The target was a carrier domain-containing protein from Nitrospina sp.

Target sequence: MSNVEIDREKIVSELIHFFQTEFPNPGIELTRTSDLPSLFLIDSLRVLTTVIHLEQQFGISLVESDINADIFQNIESLTNFVLTKLSTT

Starting minibinder: NKLSYKERYREMRKKYKGDPKKYKKFIEELMLEIAAEYVAIRKELEEEEEEEEEEDSEEAEKKREEKMENLVREANSLDKEVEKDFEEDQKALQ

A model of the two together, with the target as the first chain:
């Protein structure tokens, strides 16, 4: 298993934990393909909280063009985005 | 002729009332757009802090801080309106 794949699984786990603890939605099983906008990102303040968390937890910086429906669609898309940001120097 | 976020929401709620998928997608995209504006304003504020030597920079920072406060206030108001409308829509379906 490559180091990138180990980092991917850690990021997925952290994001699932974040959404389940910050935005409680009892009875929902959150998976990496669950639709985040409909389940969790139902208002603008929740989106902002998520942006700040991504920056603080992973040490990355988001610009306005990063905040879009493709990236924020689900845990998998967010994880891919974080990995891309971490790999860009 | 730029509409506020609340004006855009109200206009699209009327337009998409018969199409719940488009209505929901519009709301989701609008919430992301608001967050993107927050990030853009925050970036401007960070650039102004790096230029602390100029007095004009202080006035620009104050304007950007007020712009951020107004965005957060509008976002809070919109979120409450969307939540109330969602609750009313659920009652109407019962």
């Amino acid at each position: 298993m490559s180091n990138v794949e180990i980092d991917r699984e850690k990021i997925v786990s952290e994001l699932i934990h974040f959404f389940q603890t910050e935005f409680p939605n009892p009875g929902i099983e959150l998976t990496r393909t669950s639709d985040l906008p409909s389940l969790f990102l139902i208002d603008s303040l929740r989106v902002l909280t998520t942006v700040i968390h991504l920056e603080q937890q992973f040490g990355i910086s988001l610009v306005e063009s990063d905040i879009n429906a493709d990236i924020f669609q689900n845990i998998e898309s967010l994880t891919n985005f974080v990995l891309t940001k971490l790999s860009t120097t | 002729n730029k509409l506020s976020y609340k004006e855009r929401y109200r206009e699209m709620r009327k337009k998409y009332k018969g199409d719940p998928k488009k209505y929901k997608k519009f709301i989701e995209e609008l919430m992301l757009e608001i967050a993107a504006e927050y990030v853009a304003i925050r970036k401007e504020l960070e650039e102004e802090e790096e230029e602390e030597e100029e007095e004009d920079s202080e006035e620009a920072e104050k304007k950007r801080e007020e712009k951020m406060e107004n965005l957060v206030r509008e976002a809070n108001s919109l979120d409450k309106e969307v939540e109330k409308d969602f609750e009313e829509d659920q009652k109407a379906l019962q």

Nothing here was measured: every structure and every effect on binding was predicted.

The first mutant changed binder Glu28 to Asp, Leu32 to Lys, Ile34 to Leu and Asp79 to Glu. Glu28 had touched target Pro37, Leu32 had nestled among target Val47, Ile67, Asn68, Ala69 and Phe72, Ile34 had met target Ser44, and Asp79 had hydrogen-bonded to target Ser44 and Leu45. Once these mutations were introduced, the binder was predicted to be weaker. The pose shifted, and although Glu79 found a salt bridge to target Arg46, Lys32 kept only target Ile67. Putting a charge into that greasy patch was one plausible cost.

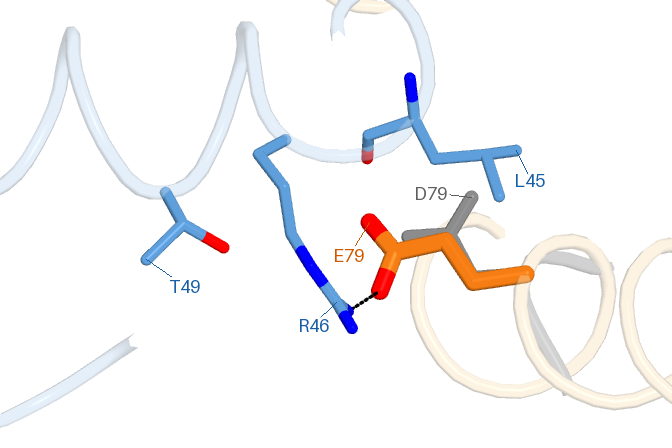
Asp79 to Glu near target Leu45, Arg46 and Thr49, with the old binder laid onto the new pose, the old side chain gray, the new one orange and target residues blue. Each close-up shows one of several predicted models, with close polar atoms joined by dashes; the discussion ignores those that don't recur across predictions.

Back on the starting design, our baseline, binder Leu32 went to Arg and Arg42 to Tyr. The leucine had occupied that same patch, and the arginine had formed a salt bridge with target Glu55. The two changes sharply decreased predicted affinity. No reliable pose emerged, so I could only infer that a charge among nonpolar groups, the missing bridge, or both were responsible.

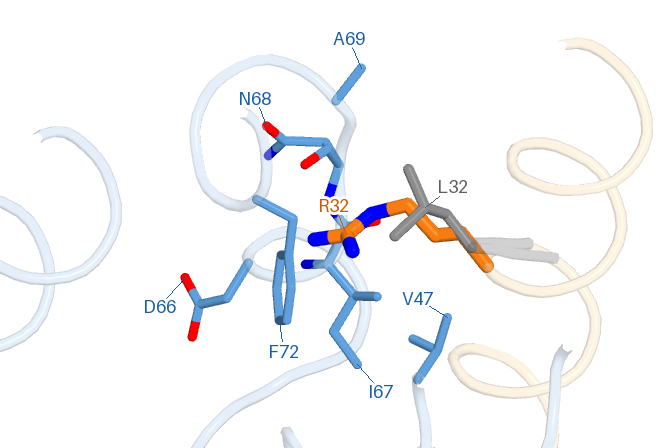
Leu32 to Arg, laid onto the earlier pose, near target Val47, Ile67, Ala69 and Phe72.

Next, binder Tyr38 became Phe and Asp79 became Tyr. Tyr38 had rested on target Leu48, while Asp79 had made its hydrogen bonds beside the like charge of target Asp43. In silico, affinity was on par with the baseline. Phe38 still met target Leu48, suggesting the hydroxyl was dispensable. Tyr79 lay against target Ile42 and Asp43, where added surface and relief from repulsion may have offset the lost bonds.

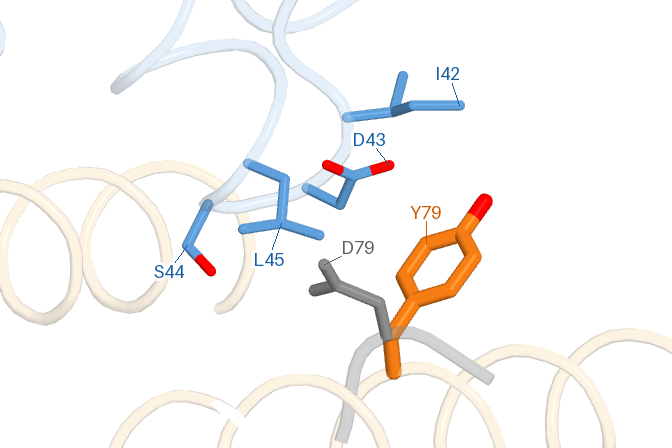
Asp79 to Tyr beside target Ile42, Asp43, Ser44 and Leu45.

Then came binder Ala35 to Phe, at a position tucked against target Val47 and Leu48. The predicted verdict was that binding worsened. The ring reached target Leu48, Val51, Leu62, Val63, Glu64 and Ile67, but in a different pose. The original arrangement probably had room for only a small side chain.

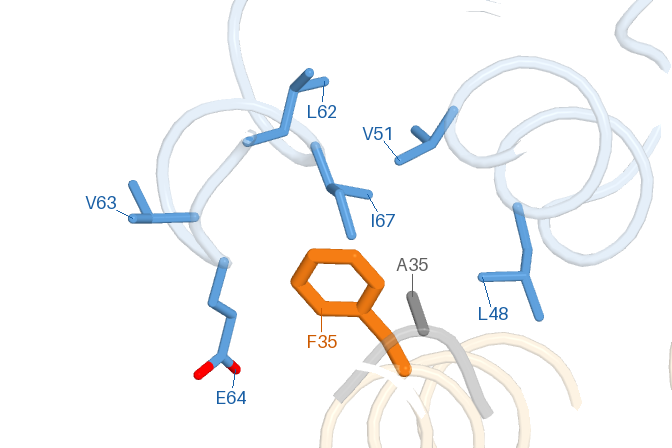
Ala35 to Phe, with the old binder laid onto the new pose, among target Leu48, Val51, Val63 and Ile67.

Another mutant paired binder Ala35 to Arg with Ala75 to Ser, where Ala75 had only grazed target Ser44. Following these mutations, the modelled complex was much less stable, and the binder could not be placed with any certainty. A long, charged residue in the snug, nonpolar site at 35 was the likelier problem, though the serine was not tested alone.

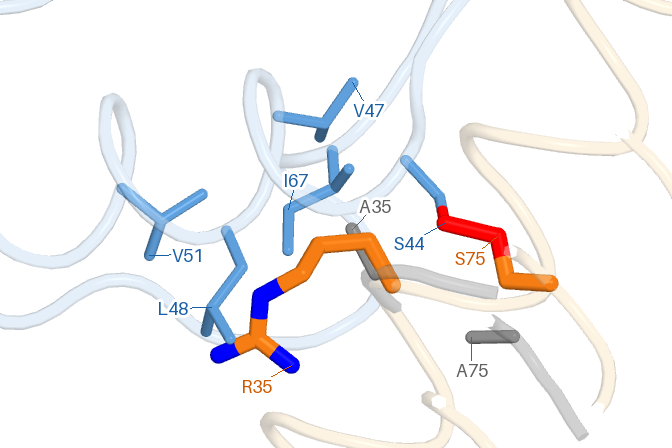
Ala35 to Arg and Ala75 to Ser near target Ser44, Val47 and Leu48.

The next mutations were binder Lys24 to Tyr and Glu28 to Arg. Lys24 had touched target Ser38, and Glu28 had sat on target Pro37, close to the negative charge of target Asp35. With both in place, the predicted binding was neither tighter nor weaker. Arg28 formed a salt bridge with target Asp35, while Tyr24 made no lasting contact. Either the effects cancelled or both were small.

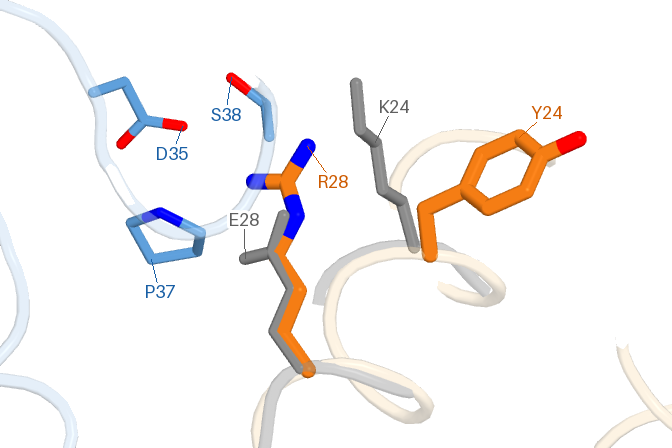
Glu28 to Arg and Lys24 to Tyr near target Asp35, Pro37 and Ser38.

Binder Glu28 to Asp, on its own, shortened the acid that had lain on target Pro37. This change left predicted affinity about the same. Asp28 only brushed target Pro37 and Ile42, and binder Lys24 picked up a hydrogen bond to the target backbone. The glutamate had apparently been contributing little.

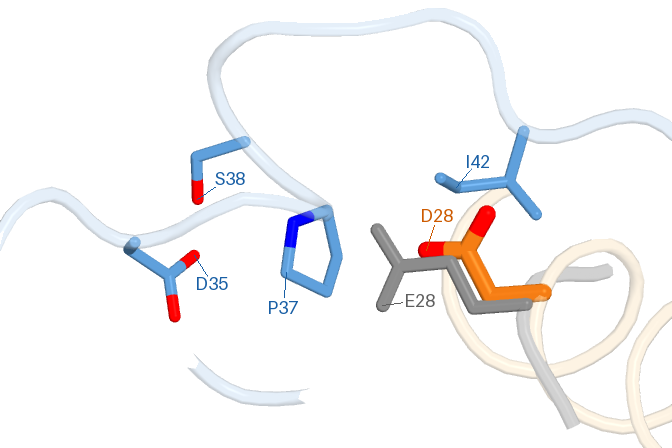
Glu28 to Asp near target Asp35, Pro37 and Ile42.

Binder Glu28 to Trp put a large aromatic group at that same spot by target Pro37 and Asp35. Computed affinity improved over the baseline. Trp28 spread across target Leu36, Pro37, Ile42 and Phe72, and binder Lys24 hydrogen-bonded to the backbone of target Ser38. Since reversing the charge had brought no net gain, the benefit probably came from covering nonpolar surface. This mutant became the baseline.

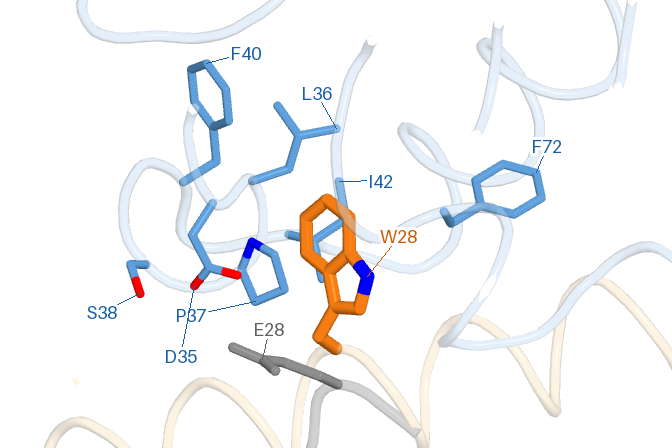
Glu28 to Trp among target Leu36, Pro37, Ile42 and Phe72.

On that background, binder Asp79 went to Leu, replacing the side chain that had hydrogen-bonded to target Ser44 next to target Asp43. The verdict in the model was far worse binding. Leu79 touched only target Ile42, and binder Trp28 lost target Ile42 and Phe72. Leucine may have given up the polar contacts without the compensation that the larger tyrosine had offered.

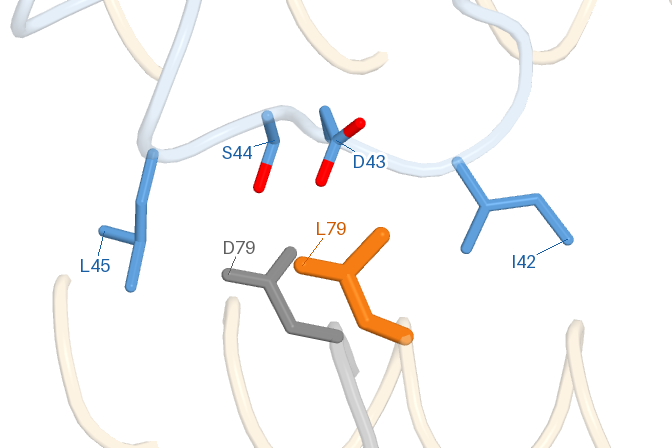
Asp79 to Leu beside target Ile42, Asp43 and Ser44.

Binder Trp28 to Tyr came together with Val39 to Asn. The tryptophan had covered the patch around target Pro37, and the valine had touched target Val63 and Ile67. Afterwards, the complex was predicted to be less stable. Tyr28 kept target Pro37 and hydrogen-bonded to the backbone of target Phe72, but no longer reached target Leu36 or Ile42. Asn39 moved to target Leu48. Both positions had given up hydrophobic contact, so either could have been responsible.

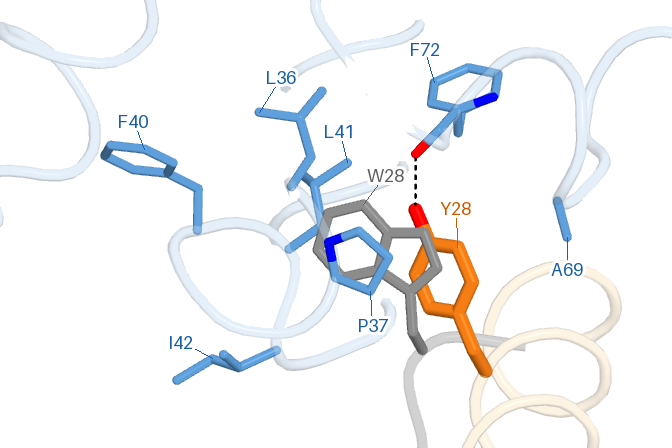
Trp28 to Tyr near target Pro37, Ala69 and Phe72.

Then binder Trp28 went to Gln, and Tyr38, the neighbor of target Leu48, went to Leu. Once these were introduced, the binder was expected to hold more weakly. Leu38 still met target Leu48, but Gln28 retained only target Pro37 from the tryptophan's footprint. Losing the broad ring seemed the likelier cause.

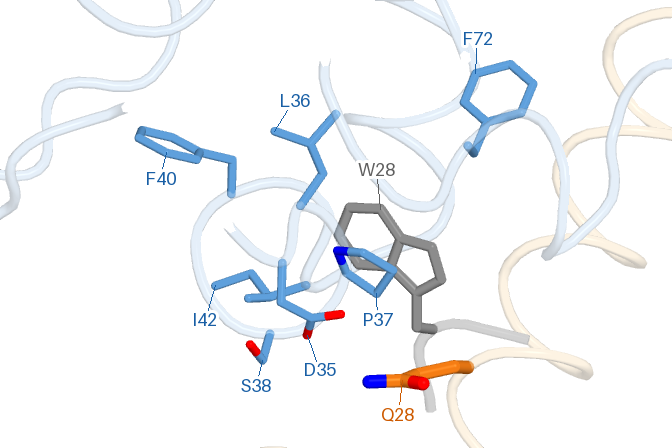
Trp28 to Gln near target Leu36, Pro37, Ile42 and Phe72.

The following mutant carried binder Arg42 to Phe and Lys43 to Arg. Arg42 had paired with target Glu55, while Lys43 had lacked a regular partner. These changes decreased predicted affinity. Phe42 found nothing to hold, and Arg43 took over the bridge to target Glu55 and hydrogen-bonded to the backbone of target Leu62. A bridge from the adjacent position was perhaps not an equal substitute.

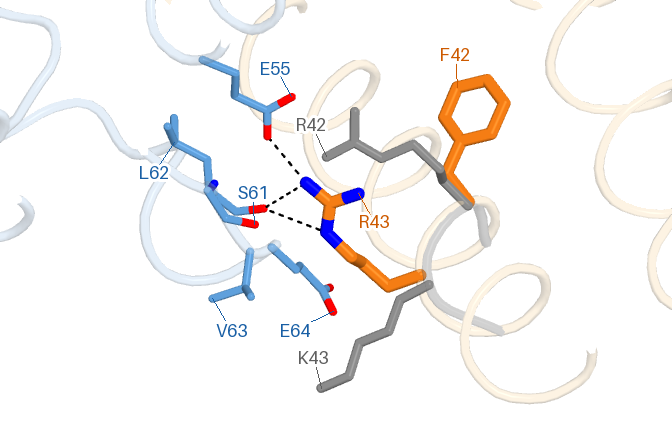
Lys43 to Arg and Arg42 to Phe near target Glu55, Ser61 and Leu62.

Next were binder Ile27 to Leu, Val39 to Glu, Arg42 to Lys and Asp79 to Glu. Ile27 had skimmed target Leu41 and Ile42, Val39 had met target Val63 and Ile67, Arg42 had bridged to target Glu55, and Asp79 had bonded to target Ser44. In silico, affinity fell far below the baseline. Lys42 preserved the bridge and Leu27 touched target Leu41, but Glu39 brought a negative charge near target Glu55, and Glu79 lost the hydrogen bonds. The two new acids were the natural suspects.

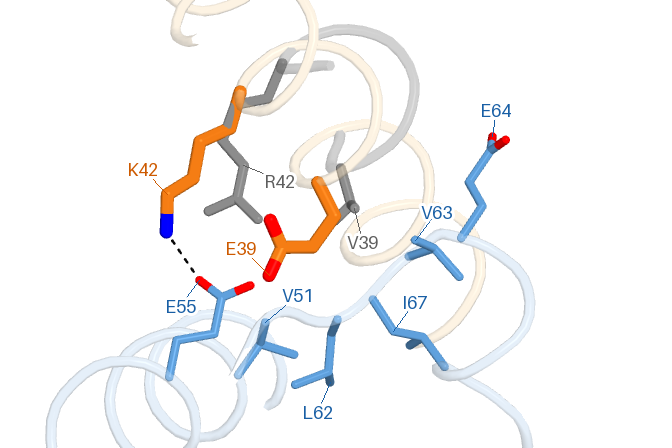
Val39 to Glu and Arg42 to Lys near target Glu55, Val63 and Ile67.

Another combination was binder Leu32 to Met, Ala36 to Ile, Ala40 to Lys and Asp79 to Ser. Leu32 had reached from target Ile67 to Phe72, both alanines had lain against target Glu64, and Asp79 had engaged target Ser44. Predicted binding worsened greatly. The pose shifted, Met32 missed target Phe72, Ser79 touched only target Leu45, and Lys40 made no salt bridge with target Glu64. Bulk in place of the alanines may have displaced the helix, but no single mutation could be blamed.

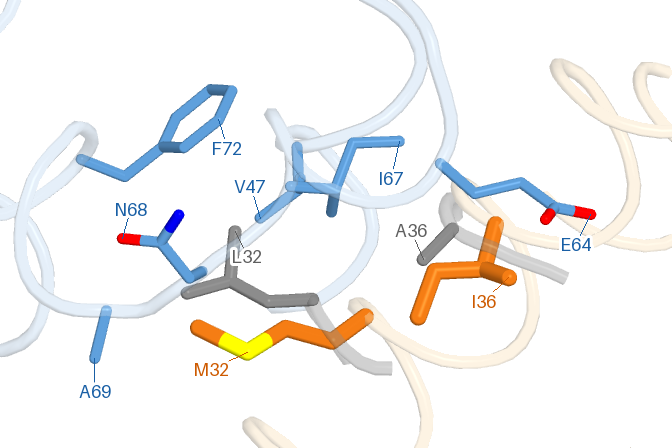
Leu32 to Met and Ala36 to Ile near target Glu64, Ile67, Ala69 and Phe72.

Binder Met31 to Tyr was then paired with Ala36 to His. Met31 had lain along target Ile42, Asp43 and Ser44, and Ala36 against target Glu64 and Ile67. Following this pair, the computed complex was less stable. Tyr31 lost target Ile42, His36 lost target Ile67, and binder Ala35 came away from target Val47. The rings may have been too bulky for such close quarters.

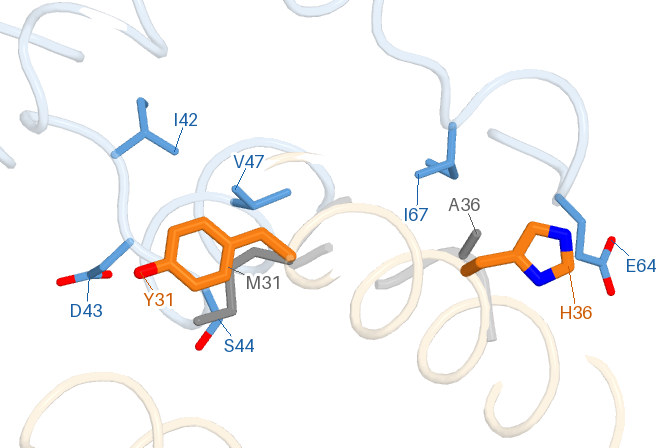
Met31 to Tyr and Ala36 to His near target Ile42, Ser44, Glu64 and Ile67.

Then came binder Ala36 to Glu, Tyr38 to Ile, Arg42 to His and Asp79 to Asn, at positions that had contacted target Glu64, Leu48, Glu55 and Ser44, respectively. With these introduced, the binder was predicted to be far weaker. Ile38 kept target Leu48, and Asn79 hydrogen-bonded to target Asp43. However, Glu36 set an acid against target Glu64, and His42 left the Glu55 bridge to binder Lys43. Those two mutations looked the most costly.

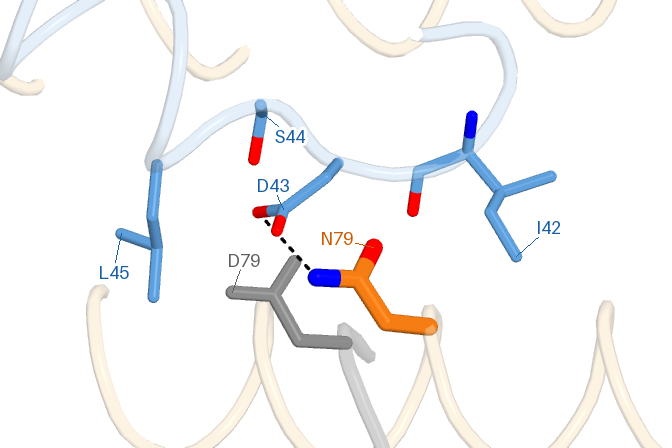
Asp79 to Asn beside target Ile42, Asp43 and Ser44.

Binder Tyr38 to Leu returned, this time with Glu46 to Leu. Tyr38 had rested on target Leu48, and Glu46 had had no consistent target contact. Together, the changes increased predicted affinity. Leu38 kept target Leu48, while binder Val39 traded target Val63 for Val51 and binder Arg42 reached target Ile52. Both new contacts had also appeared in the earlier Leu38 mutant, so the smaller residue may have let the helix settle differently. Leu46 stayed clear of the target, and the contacts did not reveal its share. Both mutations entered the baseline.

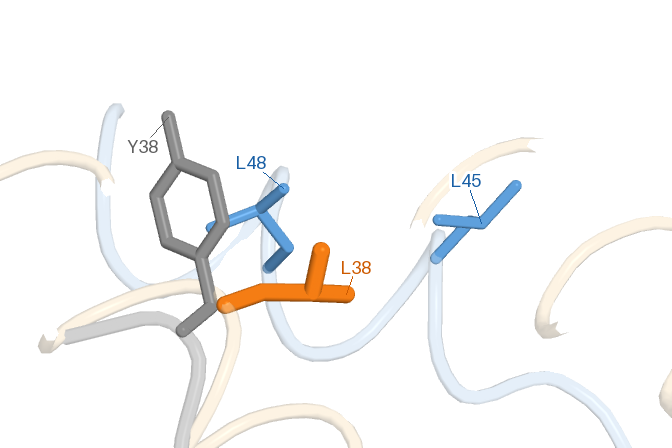
Tyr38 to Leu near target Leu45 and Leu48.

Binder Ile27 to Leu was then tried alone, at a position with no persistent contact in this baseline. Computed affinity was on par with the baseline, and the mutation was not kept. Leu27 also stayed off the target, which probably explained the indifference. Binder Asp79 lost its hydrogen bonds to target Ser44 without an evident penalty.

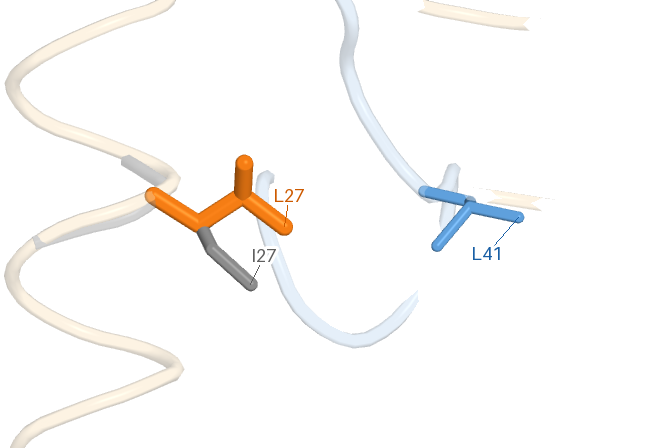
Ile27 to Leu near target Leu41.

A further mutant combined binder Met31 to Gln, Ile34 to Val, Val72 to Ile and Asp79 to Asn. Met31 had lain along target Ile42, Asp43 and Ser44, Ile34 had touched target Ser44, Val72 had grazed target Leu45, and Asp79 had bonded to target Ser44 and Leu45 beside target Asp43. The predicted verdict was improved binding. Gln31 hydrogen-bonded to the backbone of target Ser44, and Asn79 exchanged the like-charge pairing with target Asp43 for a hydrogen bond. Val34 kept target Ser44, and Ile72 made no stable contact. Neutral amides plausibly suited this polar stretch, though neither was tested alone, and Asn79 had also appeared in a much poorer mutant. All four mutations were kept.

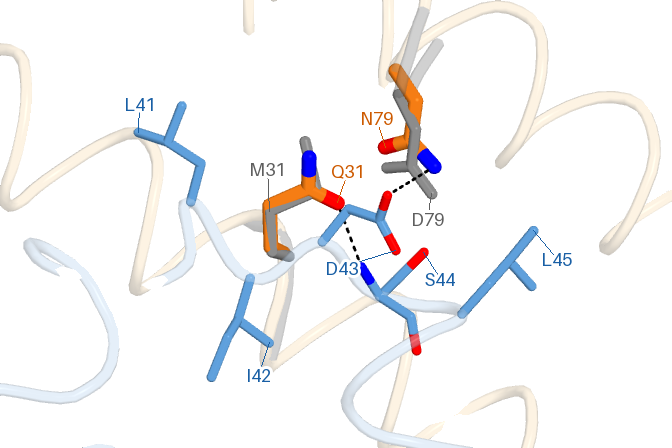
Met31 to Gln and Asp79 to Asn near target Ile42, Asp43, Ser44 and Leu45.

That mutant was the best overall, with a confidently modelled interface and predicted binding far better than at the start. It carried Trp28, Gln31, Val34, Leu38, Leu46, Ile72 and Asn79.

Final minibinder: NKLSYKERYREMRKKYKGDPKKYKKFIWELQLEVAAELVAIRKELLEEEEEEEEEDSEEAEKKREEKMENLIREANSLNKEVEKDFEEDQKALQ

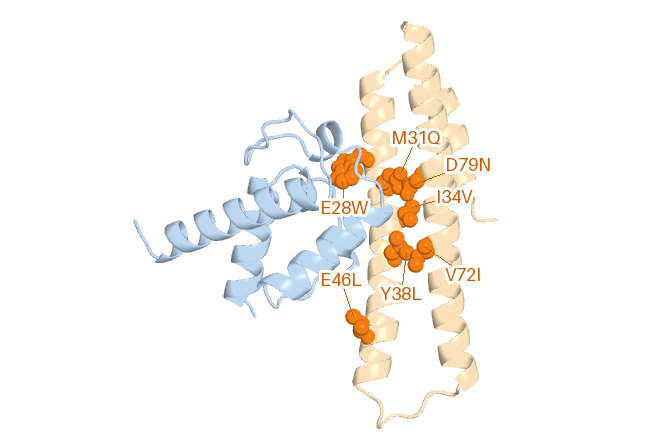
The whole final complex, with the target pale blue, the binder pale orange and side chains that differ from the start as orange spheres.

So what did this target want? The predictions favored an interface carried mostly by the binder's second helix, with a hydrophobic center. The clearest single gain was tryptophan at binder position 28, which ended up covering target Pro37, Ile42, Val47 and Phe72. Around it, they favored leucine at 32 against target Val47 and Ala69, leucine at 38 against target Leu48, and valine at 39 against target Val51 and Ile67. Alanine was preferred at 35 and, on evidence from combined mutations, at 36 and 40.

At the edges, the predictions favored arginine at binder position 42 to pair with target Glu55 and, more tentatively, neutral amides at 31 and 79 to hydrogen-bond with target Ser44 and Asp43. They argued against charges at binder positions 32, 35 and 39, bulk at 35 and 36, new acids beside target Glu55 or Glu64, and leucine at 79.